# Mutating a nanobody against a bacterial DUF2249 protein

The target was a bacterial DUF2249 domain-containing protein.

Target sequence: MELDVREIPPRERHPRIFALFDALKPGEGFVLVNDHDPKPLYYQFQAERPGQVDWTYLEEGPSVWRVRIGKR

Starting nanobody (numbered sequentially, not by an antibody scheme): QVQLVETGGGLVQPGGSLRLSCAASGFSLSDFMAGWARQVPGKGLEWVSRIYSDGDLWYQDSVKGRFTISRDNAKSTVYLQMNSLKPEDTAVYYCAKLIREKGILELLWGQGTQVTVSS

Computed backbone of the complex, before any changes:
Amino acid sequence: MELDVREIPPRERHPRIFALFDALKPGEGFVLVNDHDPKPLYYQFQAERPGQVDWTYLEEGPSVWRVRIGKR
Amino acid sequence: QVQLVETGGGLVQPGGSLRLSCAASGFSLSDFMAGWARQVPGKGLEWVSRIYSDGDLWYQDSVKGRFTISRDNAKSTVYLQMNSLKPEDTAVYYCAKLIREKGILELLWGQGTQVTVSS
Repeated sequence: MELDVREIPPRERHPRIFALFDALKPGEGFVLVNDHDPKPLYYQFQAERPGQVDWTYLEEGPSVWRVRIGKR
Repeated sequence: QVQLVETGGGLVQPGGSLRLSCAASGFSLSDFMAGWARQVPGKGLEWVSRIYSDGDLWYQDSVKGRFTISRDNAKSTVYLQMNSLKPEDTAVYYCAKLIREKGILELLWGQGTQVTVSS
């Protein structure tokens, strides 16, 4: 279950990712597919959704990055 | 491709009511959630209400008791009944559906419908 943001303008990516995450029920998750390391998103989740997020790198570039983002 | 089309927006006086409808065309049976979000000028997009496949409902605090979300699965249509409307409810309202297609989660958005609450 993937959300691919590579064709989405960078300024629109985080709002869309958060909209999807907020719509999930506990125990659900998705795989983010991005064209670069989404580490800034990780820090934003830690700040804005503390204790709610499971974060697991599945693929670490160089051109494709996959991270499983789970809702606790 | 699945398309979402919102209808029912418009201009109403404070205290009035509107009913928004969201029809899906080409819709898949993989439906986890349907909902409504709104874009208020100068603010980001915010969820207003969601209805989940198991029947659970969610409402933003500012609309609880005034708005009611419902769904007719046979018609692939989601509704938002908006009562006791206030000027702060003025926004573009977007329908959204969370679907899974071929193992890909997708949050689909409609084109939006303008709701203006003004005296």

All structures and outcomes here were predicted by computer, and none was measured in the lab.

## The CDR2 contacts and their surroundings

Round 1 tested R50N against the starting design, which was the first reference. In CDR2, the binder's R50 hydrogen-bonded to the backbone of target D22 and rested against A23, both in a helix. The variant was inferior by the score. It could not be placed on the target with confidence, so its contacts were unknown, but asparagine was probably too short to reach the backbone as arginine did.

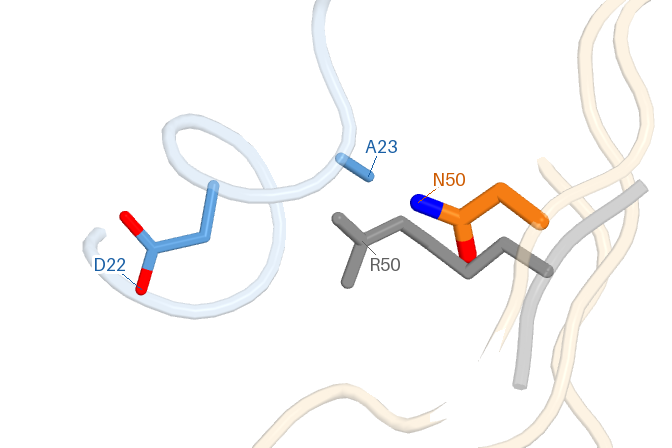
R50N beside target D22 and A23, with the old side chain in gray, the new one in orange and target residues in blue. Dashes in these pictures mark polar contacts in a single prediction; the text follows the consensus of the predictions, so the two can differ.

Round 2 made F32Y in CDR1, where the phenylalanine only grazed target E28. The score was essentially unchanged, and the mutation was not kept. The tyrosine lay against target M1, but that contact apparently added little.

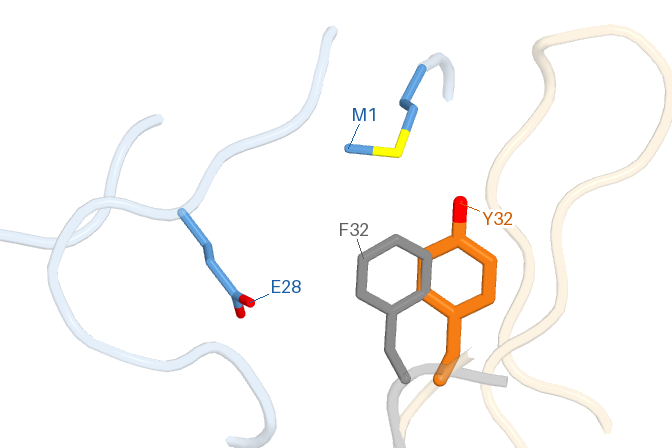
F32Y with target M1 and E28.

In round 3, Y52Q replaced a CDR2 tyrosine that hydrogen-bonded to the backbone of target A23 and leaned on K25. The modelled interface deteriorated, and no reliable pose emerged. Glutamine can donate a hydrogen bond, but it likely could not replace a rigid ring that both positions the donor and offers a flat surface to the lysine.

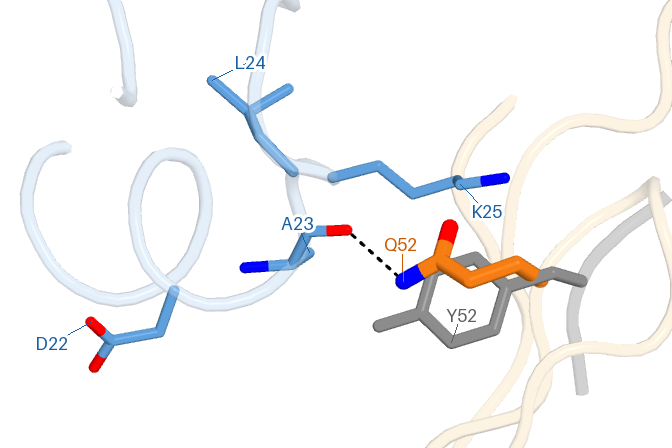
Y52Q near target D22, A23, L24 and K25.

Round 4 tried L107W in CDR3, where the leucine sat against A19 on the target helix. This variant was far inferior by the score, and its placement was uncertain. A helix face at an alanine has little side chain to move aside, so the much larger indole may simply not have fitted.

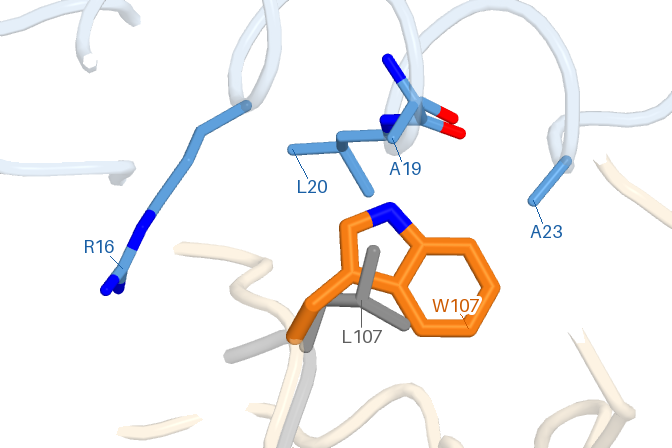
L107W laid onto the reference pose, with target R16, A19, L20 and A23.

Round 5 returned to CDR2 with D54W, changing an aspartate that formed a salt bridge with target K25. The modelled interface deteriorated sharply. There was no dependable pose to inspect, though a plausible reading is that the lysine lost a polar partner and was crowded by a bulky ring.

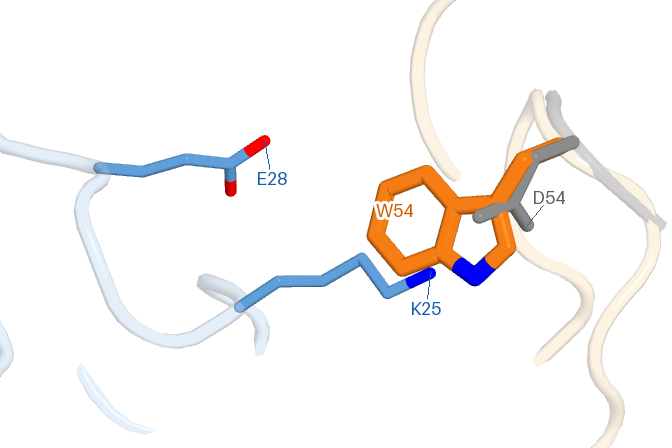
D54W superimposed on the reference pose, with target K25 and E28.

In round 6, D54N swapped the same salt-bridging aspartate for its neutral amide. The result was about level with the reference, so D54 stayed. N54 hydrogen-bonded to target K25, while binder R100 gained a salt bridge to target E28 and binder L98 lost its packing against target L20. A small polar partner for K25 seemed sufficient even without a charge, although those other shifts blurred the comparison.

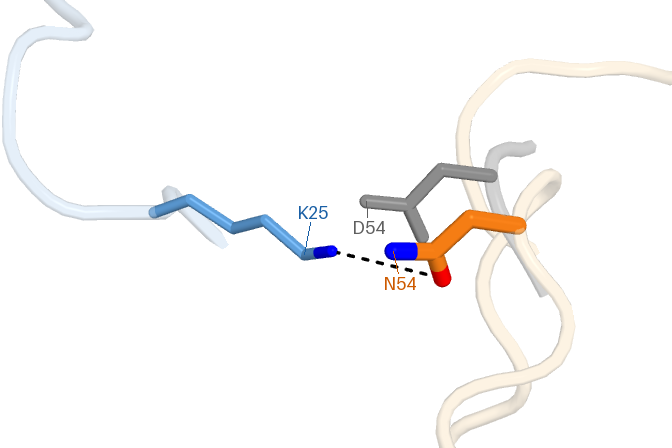
D54N next to target K25.

Round 7 tested D54Y, again replacing the carboxylate paired with target K25. By the score it was inferior, and the prediction did not settle on a trustworthy arrangement. Taken together, the three substitutions suggested that size and a well-placed polar group mattered more here than charge. Tyrosine's hydroxyl probably sat too far out to serve.

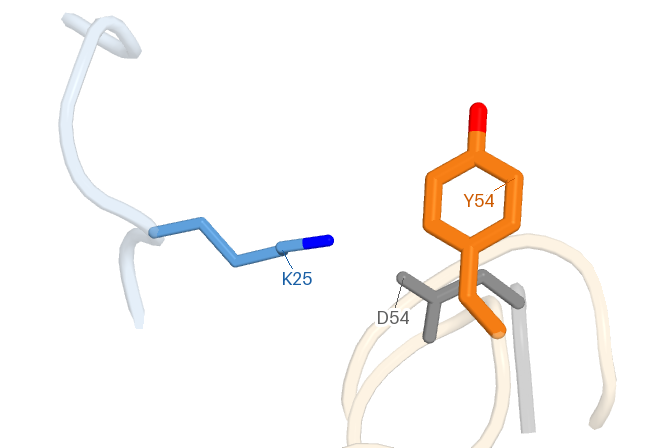
D54Y next to target K25.

Round 8 made W58D, at a CDR2 tryptophan with no consistent target contact. The modelled interface deteriorated greatly, leaving no confident placement. Direct contacts did not explain this. The tryptophan may have supported neighbouring binder residues, or the added negative charge may have been unfavorable.

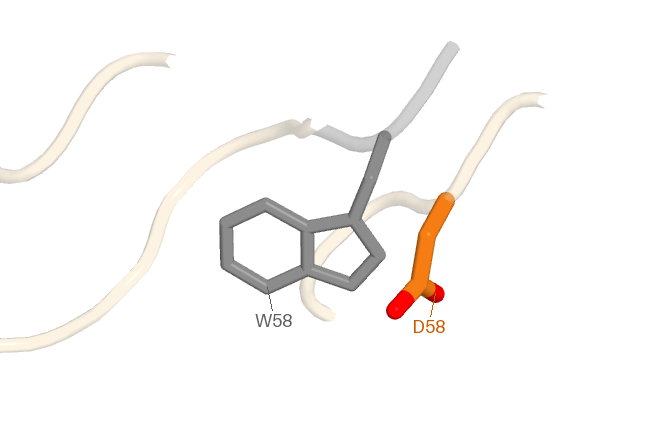
W58D, with no target residue close enough to be drawn.

Round 9, Y52F, removed only the hydroxyl from the tyrosine that bonded to the target's A23 backbone and lay along K25. The variant proved inferior by the score, and its pose was unreliable. Since the ring remained, the loss pointed to the hydroxyl and its hydrogen bond. The starting design was still the reference.

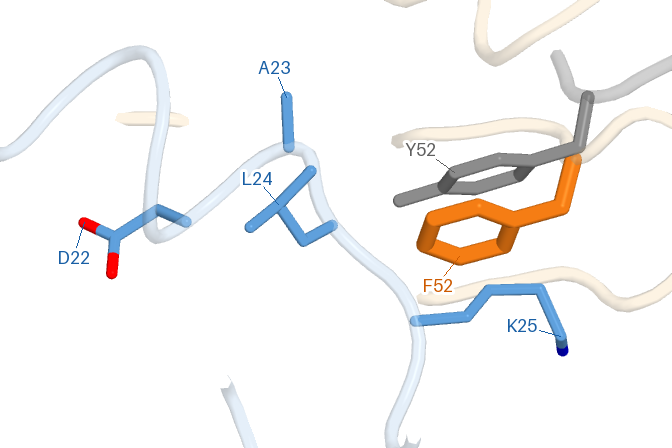
Y52F with target D22, A23, L24 and K25.

## CDR3 at the target's N-terminal strand and helix

Round 10 introduced L105T. The binder's leucine touched target M1, and its main chain hydrogen-bonded to that of target E2. The modelled interface improved greatly, and this variant became the reference.

T105 kept the backbone bond and the M1 contact, and also packed against target E2 and F30, both strand residues. Elsewhere, binder L98 eased away from target L20. Threonine branches at its beta carbon, which favors an extended backbone, so it probably suited pairing with the target strand better than leucine, which branches one carbon further out.

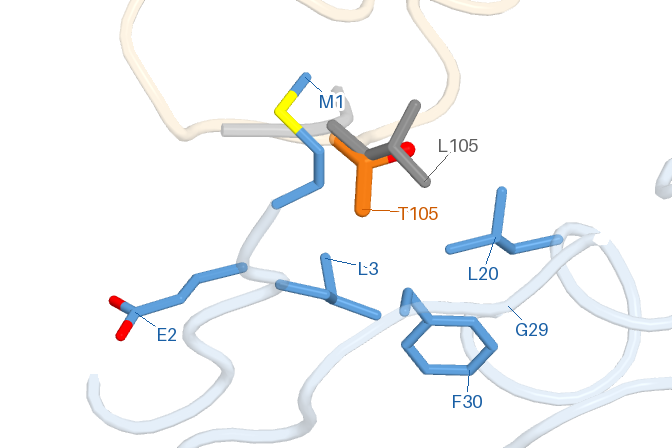
L105T among target M1, E2, L3, L20, G29 and F30.

With T105 in place, round 11 added L98F at a CDR3 leucine that now only brushed target L20 and L24. The variant was markedly inferior by the score. F98 did reach target A19, L20 and A23, but binder T105 lost its packing against E2 and F30, and binder L107 lost A19. The ring seemed to act as a wedge, making its own contacts at the expense of the rest of the loop.

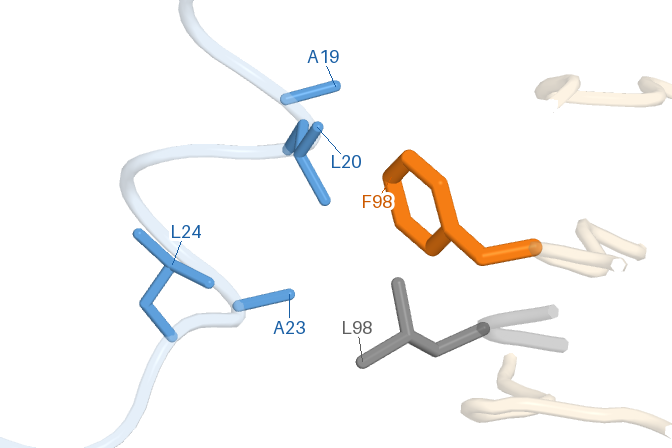
L98F with target A19, L20, A23 and L24.

## CDR2 at the end of the target helix

Round 12 tried Y52L on the T105 reference, exchanging the tyrosine that contacted target A23 and K25 for a branched aliphatic residue. A large deterioration of the modelled interface followed, with no credible pose. Leucine has neither a hydroxyl nor a flat ring, and hydrophobicity alone was apparently not enough.

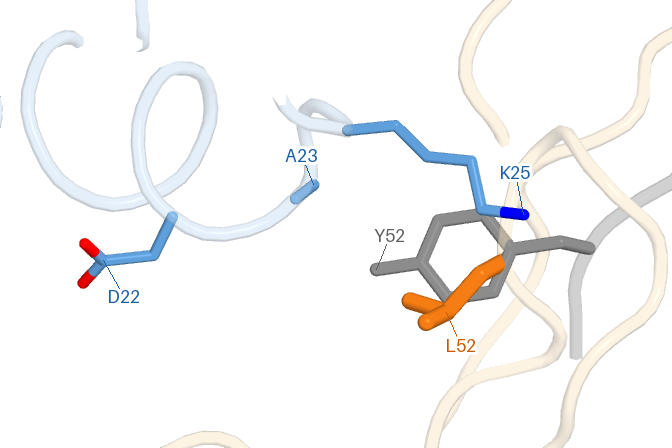
Y52L laid onto the reference pose, with target D22, A23 and K25.

In round 13, Y52M put a flexible chain in place of that same partner of target A23 and K25. It too was far inferior by the score and could not be positioned reliably. Methionine might drape over a lysine, but its side chain cannot donate the hydrogen bond. All four replacements were consistent with a need for ring and hydroxyl together.

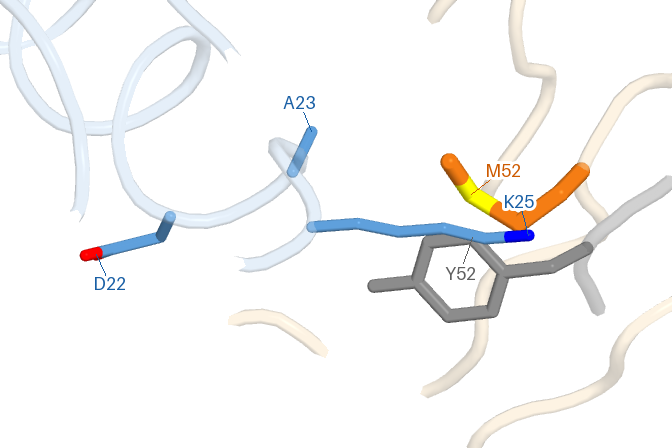
Y52M near target D22, A23 and K25.

## CDR3 around the target's N-terminus

Round 14 made E106D, shortening a CDR3 glutamate that had only slight contact with target L3. The variant was superior by the score, so the reference now carried L105T+E106D. D106 nestled against L3 and formed a salt bridge with R16 on the target helix. As the charge was unchanged, the gain likely came from geometry, with the shorter, less mobile side chain holding its carboxylate where the arginine could meet it.

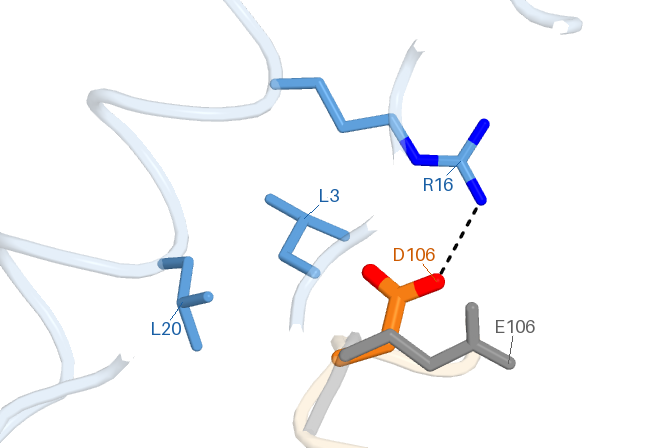
E106D with target L3, R16 and L20.

Round 15 tested R100W. In the reference, this CDR3 arginine lay against target M1 and hydrogen-bonded to the backbone of G29. The modelled interface deteriorated severely, and R100 was retained.

W100 found no lasting contact with the target, and binder T105 lost its packing against target F30. Binder D56 and L98 gained packing against target K25 and L20 respectively, but this did not compensate. The site probably suited arginine because its slender chain could lie along M1 while its tip reached polar groups beyond.

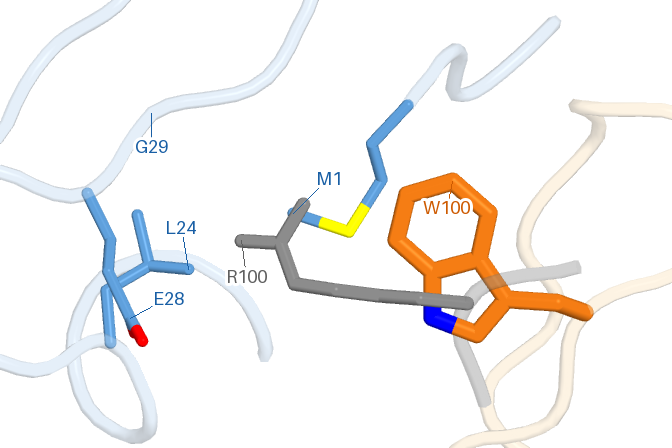
R100W with target M1, L24, E28 and G29.

In round 16, T105I changed the threonine that touched target M1, E2 and F30 and shared a backbone hydrogen bond with E2. The modelled interface improved, and the mutation was kept. I105 preserved all those contacts and added target L20, although binder R100 lost its hydrogen bond to G29.

Isoleucine is beta-branched like threonine but larger and nonpolar, so it plausibly kept the strand geometry while reaching further into a hydrophobic patch. Leucine has the same atoms yet ranked below threonine, which argued that shape came first here.

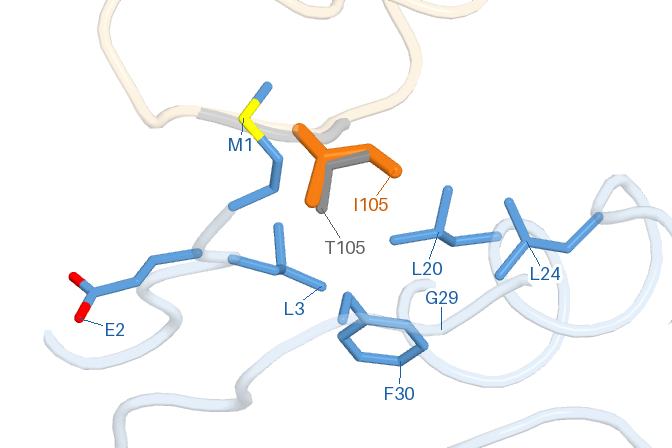
T105I among target M1, E2, L3, L20, L24, G29 and F30.

## The whole interface

The best design overall was the start plus L105I+E106D. It was far superior to the start by the score, and its interface was predicted with confidence.

Final sequence: QVQLVETGGGLVQPGGSLRLSCAASGFSLSDFMAGWARQVPGKGLEWVSRIYSDGDLWYQDSVKGRFTISRDNAKSTVYLQMNSLKPEDTAVYYCAKLIREKGIIDLLWGQGTQVTVSS

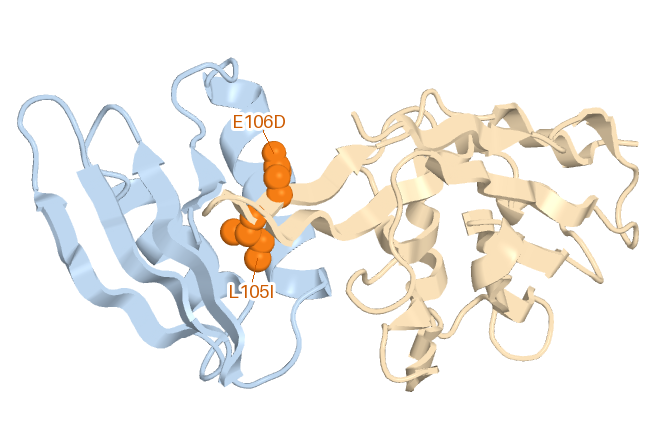
The whole final complex, with the target in pale blue, the binder in pale orange and the side chains that differ from the start as orange spheres.

The predictions favored a binder that held two adjoining parts of the target. At the N-terminal strand and nearby helix face, binder G103 and I105 made backbone hydrogen bonds with target E2. Position 105 did best with a beta-branched, hydrophobic side chain reaching target M1, L20 and F30, and position 106 with a short acid facing R16. Binder L107 covered target A19 and L20, while R100 lay along M1 and formed a salt bridge with E28.

At the end of the helix and the following loop, the predictions favored side chains that hydrogen-bond to the target backbone: binder R50 to D22 and Y52 to A23. Framework W47, which was never varied, did the same with A19. Target K25 was met by the Y52 ring and by binder D54 and D56, with a small neutral amide also tolerated at 54.

The predictions disfavored large aromatics at binder positions 54, 98, 100 and 107, a short side chain at 50, and every tested replacement of Y52. They also cautioned against treating W58 as free to change merely because it had no steady contact with the target.